The target is muconolactone delta-isomerase from Chitinophagaceae.

Target sequence: MKKFQAVIHFTMDDSFMNLIPSHRTYINYLINKKIVDSYAVSMESRTVWITINAESKTEADKYLAKSPLYRYWSYHIEELVVYDGQLFRLPTVQYN

Starting binder sequence: SISIKELKKIMKKIIKEIKKLVKEAENGEITKEEFLKKLNKVRAKLIKYLSAYDAAEELDDELFDVFLDGMRGKIDIQEMIKKLKKIIAAQ

Structure prediction before any mutation:
Amino acid sequence: MKKFQAVIHFTMDDSFMNLIPSHRTYINYLINKKIVDSYAVSMESRTVWITINAESKTEADKYLAKSPLYRYWSYHIEELVVYDGQLFRLPTVQYN
Amino acid sequence: SISIKELKKIMKKIIKEIKKLVKEAENGEITKEEFLKKLNKVRAKLIKYLSAYDAAEELDDELFDVFLDGMRGKIDIQEMIKKLKKIIAAQ
């Protein structure tokens, strides 16, 4: 099992907005399965960061491509050799 | 919580939507781009039930393969229709 960092840039339209709830449901599903370790969104540059546990870059890519928002994404994936952080949960704030 | 009876009803609705989409495509009523958008919307409905129902996960895995190959240009709309028909028939 390896760790991958996805860096995602997205575009938006009305159809994008309608797909956000199903996308968030999908992301929560992946978090609950421990496939996704972290999910962060910035509107400053319309960027999403997702950390993925997978056997390969191809498998990590498959998890990303299954998002309902996939057609709006331009992204790359890097394998991580170091992944450290605090175990901390911020209060929930609902973003895309 | 959602009952198995309710989940089966939801799956029947989703299969019906896929059948409608295939018929529209067969009749030449929609473009490949429109077909992909509609298939993605069906997948979006199905995603809500992935953690609750194994049959939903199985169906989404199969729909996803068709969607991705279509999105990447590996197959045309006629091959997508053919693959979706096989998926529906197996349900």

Every structure and binding outcome here is a computational prediction, and none has been measured in the laboratory.

The first mutant combines p.Glu33Lys and p.Leu36Met and is predicted to bind more weakly than the starting binder. Both positions lie in the binder's second helix and originally just graze target Arg71. A lysine there may repel the arginine, but the mutant has no reliable pose, and the edits cannot be judged separately. Neither is kept.

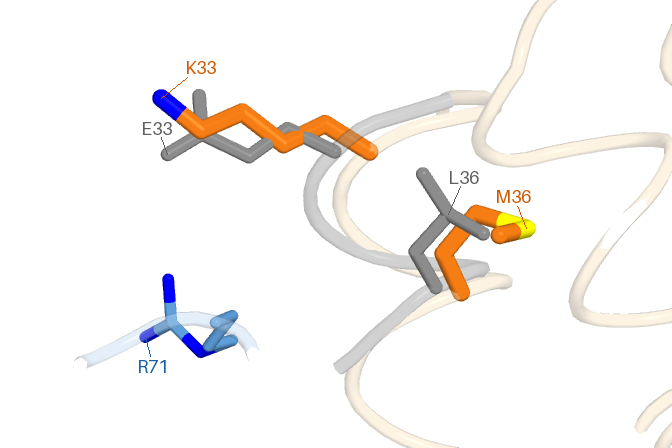
Edits p.Glu33Lys and p.Leu36Met beside target Arg71, with old side chains in gray, new ones in orange and target residues in blue. Each close-up shows one of several predicted models, with close polar atoms joined by dashes; the text goes by what most predictions agree on, which may be fewer bonds.

On its own, p.Arg43Glu is expected to reduce affinity sharply. Binder Arg43, also in the second helix, hydrogen-bonds to the backbone of target Lys66. Glutamate cannot donate a hydrogen bond to a backbone carbonyl, which may be why the model no longer settles on a complex. Arg43 stays.

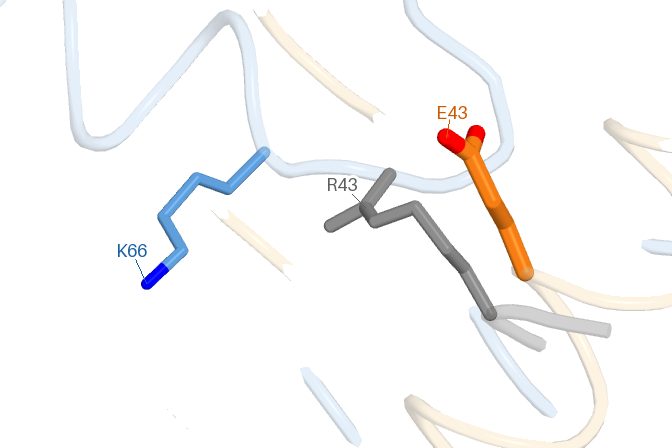
Edit p.Arg43Glu near target Lys66, with the mutant laid onto the earlier pose.

With p.Lys37Glu and p.Val42Ile, the binder is predicted to bind more tightly. Its Lys37 sits against target Arg71, putting like charges together, whereas Glu37 removes that pairing and hydrogen-bonds to target Ser15. Position 42 makes no consistent contact with either side chain. Relief of repulsion is the likelier explanation, though it is not isolated. This mutant becomes the parent sequence, the design that further edits build on.

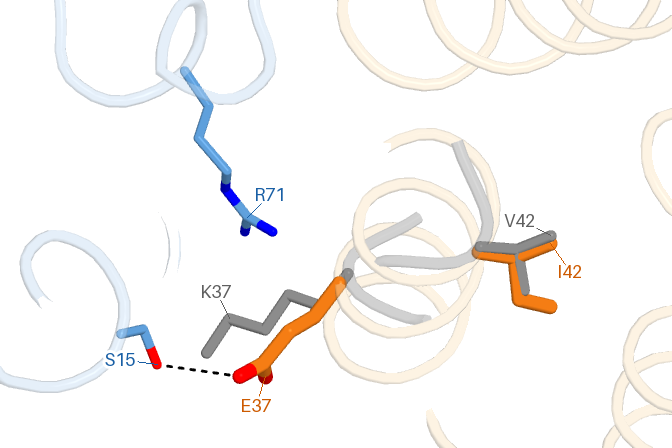
Edits p.Lys37Glu and p.Val42Ile, with target Ser15 and Arg71.

Pairing p.Ile47Glu with p.Phe64Trp is expected to reduce affinity greatly. Binder Ile47 rests against target Tyr26 and Pro68, while Phe64, in the third helix, lies along target Ala65 and Lys66. The mutant cannot be placed with confidence. Burying a charge at 47 could be costly, as could fitting a larger ring at 64, and both edits are dropped.

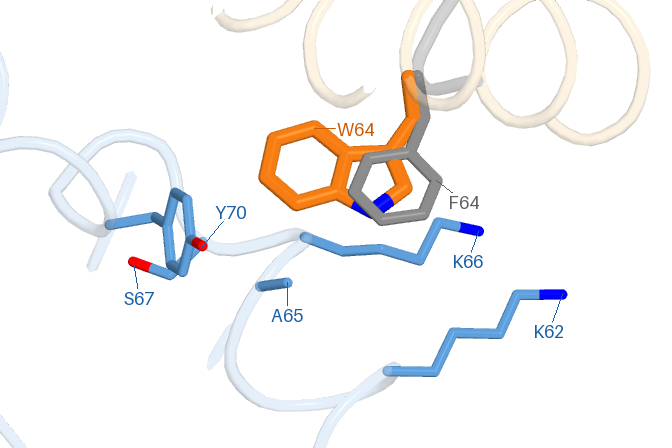
Edit p.Phe64Trp laid onto the earlier pose, near target Lys62, Ala65, Lys66 and Tyr70.

A mutant carrying p.Glu33Tyr and p.Arg43Glu is predicted to bind far more weakly. In the parent sequence, Glu33 now forms a salt bridge with target Arg71, and Arg43 still holds the backbone of target Lys66. No dependable pose remains after the edits. Since p.Arg43Glu does comparable damage alone, we learn little about the tyrosine, and the parent sequence stands.

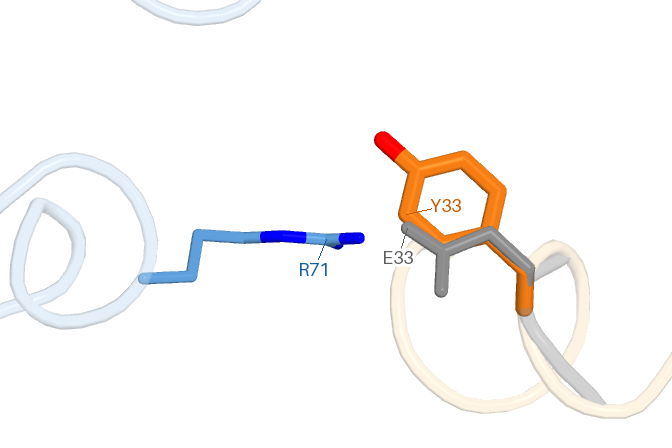
Edit p.Glu33Tyr beside target Arg71, laid onto the earlier pose.

The conservative edit p.Asp60Glu is expected to enhance affinity. Asp60, in the binder's third helix, only brushes target Lys66, but Glu60 forms a salt bridge with it. The extra methylene apparently gives the same charge the reach it needs. Glu60 joins the parent sequence.

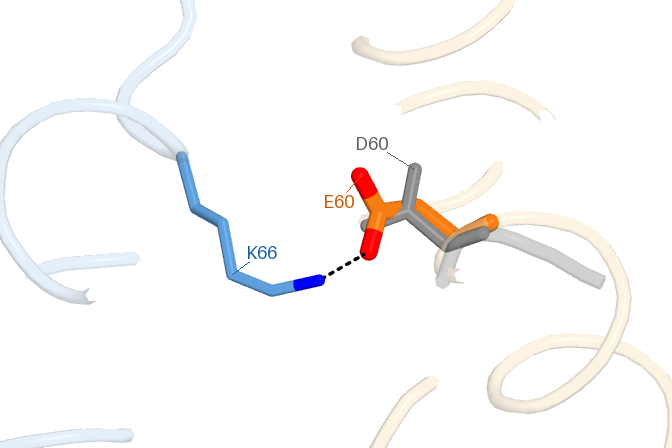
Edit p.Asp60Glu and target Lys66.

Taken together, p.Asn40Asp, p.Arg43Asp, p.Ala44Leu and p.Ile47Thr give a mutant predicted to bind much more weakly. Binder Asn40 and Arg43 hydrogen-bond to the backbone of target Pro68 and Lys66, respectively. Binder Ala44 and Ile47 lie against that proline, with Ile47 also meeting target Tyr26. The edits remove hydrogen-bond donors, add bulk at 44 and make 47 more polar. Any of these could explain the lack of a credible pose, and none is retained.

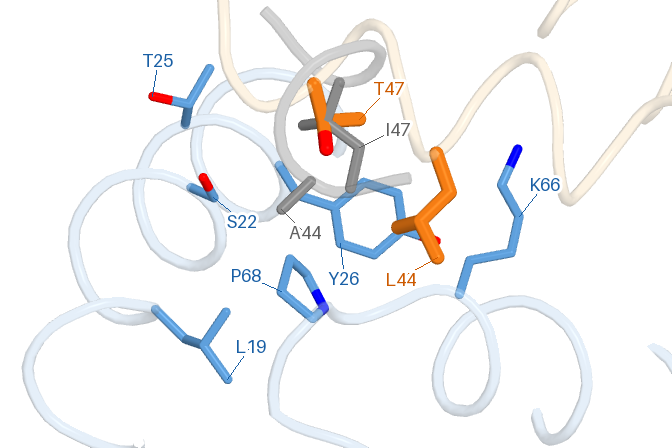
Edits p.Ile47Thr and p.Ala44Leu, with target Ser22, Thr25, Tyr26 and Pro68.

The combination of p.Ser51Ile and p.Glu57Lys leaves predicted affinity about the same. Binder Ile51 leans on target Tyr29 as the serine does, and position 57 skims that ring whichever charge it carries. Binder Leu68 picks up a contact with target Ala65, but with no overall benefit the parent sequence is unchanged.

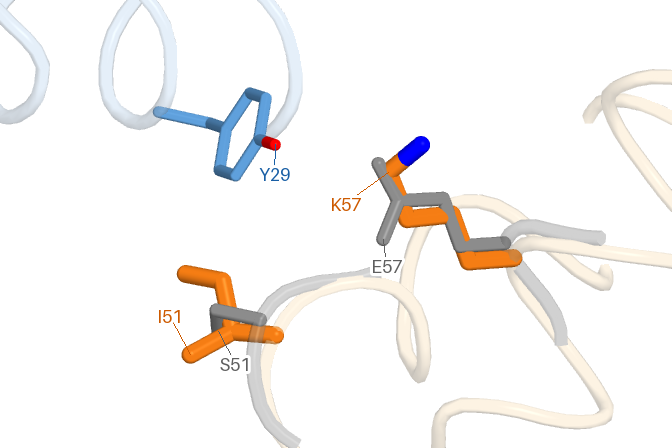
Edits p.Ser51Ile and p.Glu57Lys near target Tyr29.

Tested alone, p.Ser51Ile is expected to reduce affinity. Both side chains sit against target Tyr29, so the contacts do not explain the loss. Comparison with the previous mutant suggests that Lys57 offsets a cost of the isoleucine there. The single edit is set aside.

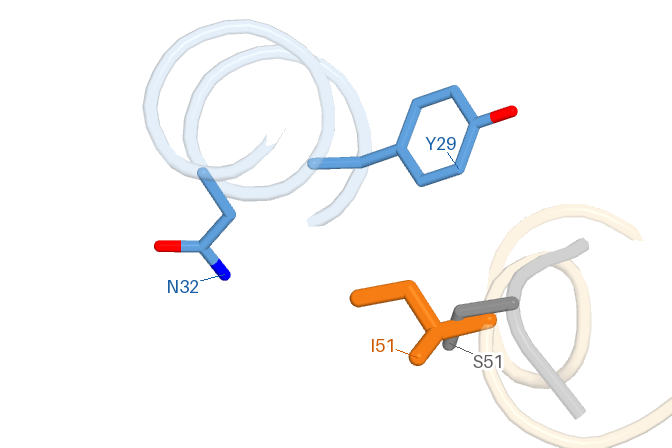
Edit p.Ser51Ile, with target Tyr29 and Asn32.

When p.Phe35Leu, p.Ser51Ile, p.Asp65Glu and p.Ile87Val come together, the mutant is predicted to bind more tightly. Binder Ile51 now reaches target Tyr26 as well as Tyr29, and Glu65 forms a salt bridge with target Lys62, where Asp65 has no steady partner. Binder positions 35 and 87 make no lasting contact.

The surrounding interface shifts too. Binder Glu33 pairs with target Arg71, and binder Ile47 and Lys48 meet target Ser22, while binder Glu37 and Leu50 let go of target Ser15 and Tyr29, respectively. No single edit can take the credit, and the value of Ile51 seems to depend on its context. All four enter the parent sequence.

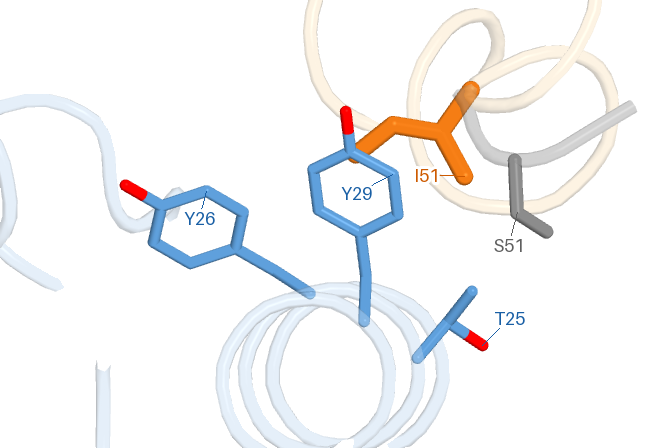
Edit p.Ser51Ile near target Thr25, Tyr26 and Tyr29, with the old binder laid onto the new pose.

Next come p.Lys41Gln and p.Arg72Lys, which are expected to reduce affinity substantially. Binder position 41 loses only a glancing contact with target Ser15. At binder position 72, however, the arginine's salt bridge to target Asp61 disappears, and the lysine merely grazes target Tyr70. The second helix also loses its contacts with target Ser22, while gaining others at target Ser15 and Thr25. Arginine's reach and broad guanidinium group may matter beyond charge alone, although the edits are not separated. Both are discarded.

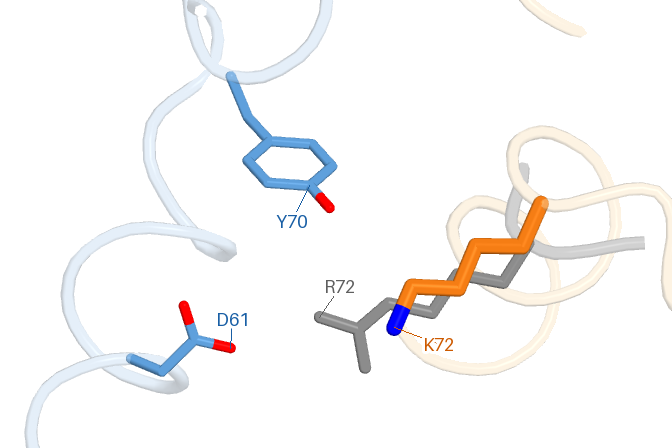
Edit p.Arg72Lys, with target Asp61 and Tyr70.

The p.Leu50Gly mutant is predicted to bind more tightly. Neither side chain holds a contact with the target, and binder Lys48 and Ile51 actually lose theirs with target Ser22 and Tyr26, respectively. Glycine usually destabilizes a helix, and the contacts offer no explanation for the gain. Gly50 is carried forward.

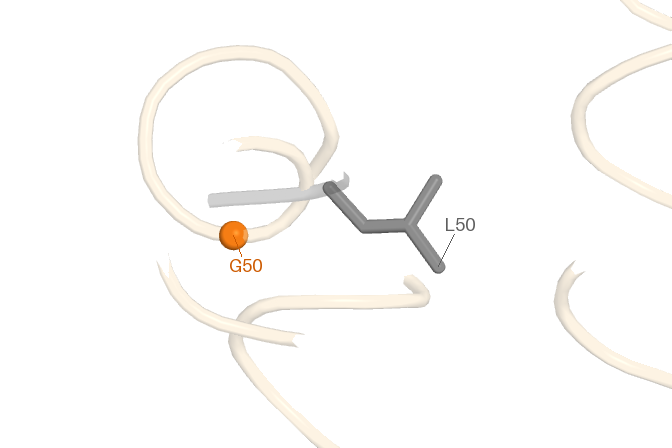
Edit p.Leu50Gly, with the old binder laid onto the new pose and no target residue close enough to be drawn.

For p.Glu60Met, the prediction is much weaker binding. Methionine is long and flexible but cannot replace the salt bridge from binder Glu60 to target Lys66, and the pose becomes uncertain. Since even the shorter aspartate supports a complex, negative charge appears to matter here, with length a refinement. Glu60 remains.

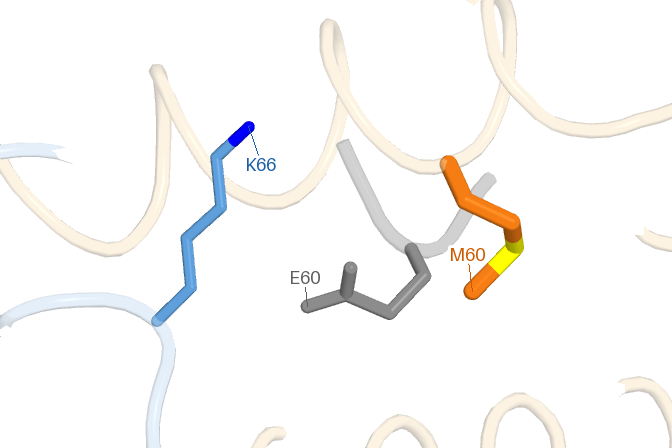
Edit p.Glu60Met beside target Lys66.

Introducing p.Ile47Val with p.Met71Asp is expected to enhance affinity. Binder Val47 keeps the contact with target Tyr26 and trades target Pro68 for Ser22 and Thr25. Binder Met71 simply rests against target Tyr70 and Arg71, whereas Asp71 hydrogen-bonds to the tyrosine and forms a salt bridge with the arginine. Binder Leu36, Ile51 and Phe67 also gain contacts with target Arg71, Thr25 and Tyr70, respectively. Better charge matching and a closer fit may both contribute, and the pair passes into the parent sequence.

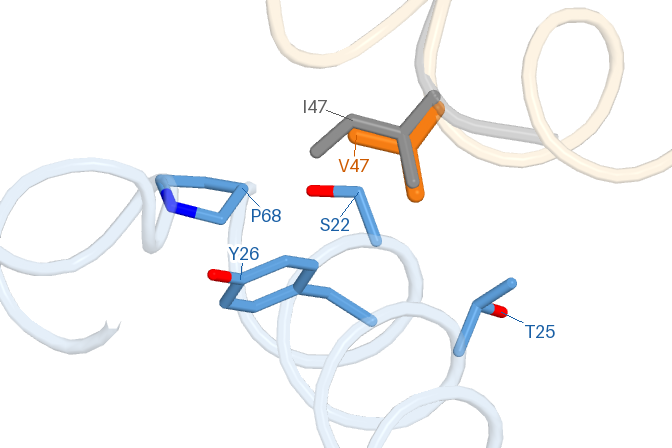
Edit p.Ile47Val, with target Ser22, Thr25, Tyr26 and Pro68.

The mutant with p.Ala44Leu and p.Glu60Ala is predicted to bind far more weakly. Binder Ala60 cannot maintain the salt bridge to target Lys66. Leu44 still touches target Pro68, but binder Asn40 loses its hydrogen bond to that proline's backbone, and binder Leu36 and Val47 lose contacts with target Arg71 and Ser22. New contacts from binder Arg43 and Arg72 to target Lys66 and Tyr75 evidently do not compensate. The missing charge fits the methionine result, and the leucine may add crowding. Neither edit is adopted.

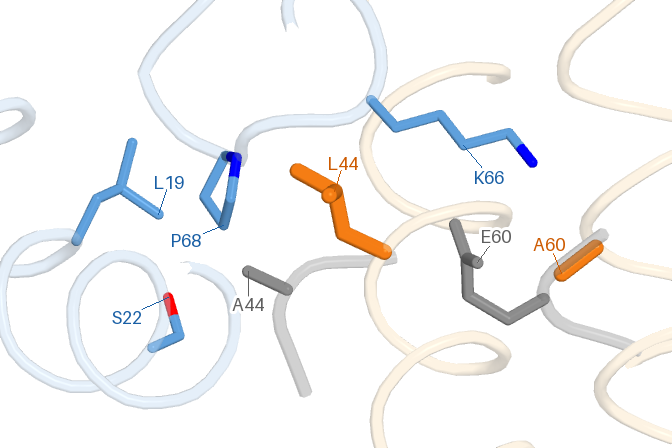
Edits p.Ala44Leu and p.Glu60Ala, with target Leu19, Ser22, Lys66 and Pro68.

Combining p.Leu36Tyr and p.Val47Arg is expected to reduce affinity severely. Binder Leu36 lies against target Arg71, and Val47 nestles among target Ser22, Thr25 and Tyr26. Both replacements are larger, and no trustworthy pose emerges. Arginine plausibly brings too much bulk and charge to position 47, though the tyrosine could share the blame. The parent sequence is kept.

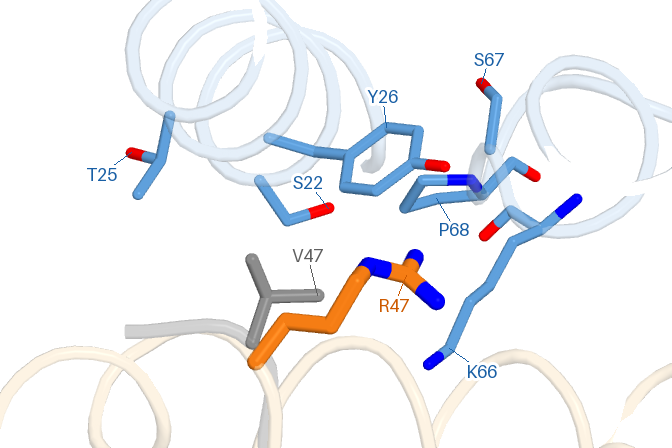
Edit p.Val47Arg laid onto the earlier pose, near target Ser22, Thr25, Tyr26 and Pro68.

The best design overall carries p.Phe35Leu, p.Lys37Glu, p.Val42Ile, p.Ile47Val, p.Leu50Gly, p.Ser51Ile, p.Asp60Glu, p.Asp65Glu, p.Met71Asp and p.Ile87Val. It is predicted to bind far more tightly than the starting binder, with a confidently modelled interface.

Final binder sequence: SISIKELKKIMKKIIKEIKKLVKEAENGEITKEELLEKLNKIRAKLVKYGIAYDAAEELEDELFEVFLDGDRGKIDIQEMIKKLKKVIAAQ

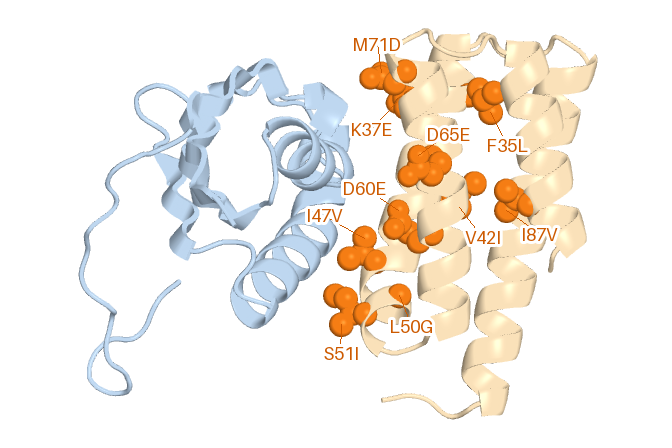
The final complex, with the target in pale blue, the binder in pale orange and side chains that differ from the start as orange spheres.

Against this target, the predictions favor acidic side chains facing its basic residues: binder Glu60 and Asp61 at target Lys66, and binder Glu33 and Asp71 at target Arg71. They also favor keeping binder Arg72 opposite target Asp61 and Tyr70, and the hydrogen-bond donors Asn40 and Arg43 at the backbone of target Pro68 and Lys66.

The preferred packing uses a small binder Ala44 at target Pro68 and a compact, nonpolar Val47 at target Ser22, Thr25 and Tyr26. Binder Leu36, Phe64, Phe67 and Leu68 cover the target's stretch from Ala65 to Arg71, while Ile51 meets target Thr25 and Tyr29 but is favored only in combination.

The clearest things to avoid, by these predictions, are an acid at binder position 43 and loss of the acid at 60. Lysine near target Arg71, lysine at binder position 72, extra bulk at 44 or 64, and polar or charged residues at 47 also look unfavorable, though that evidence comes from mutants with several edits.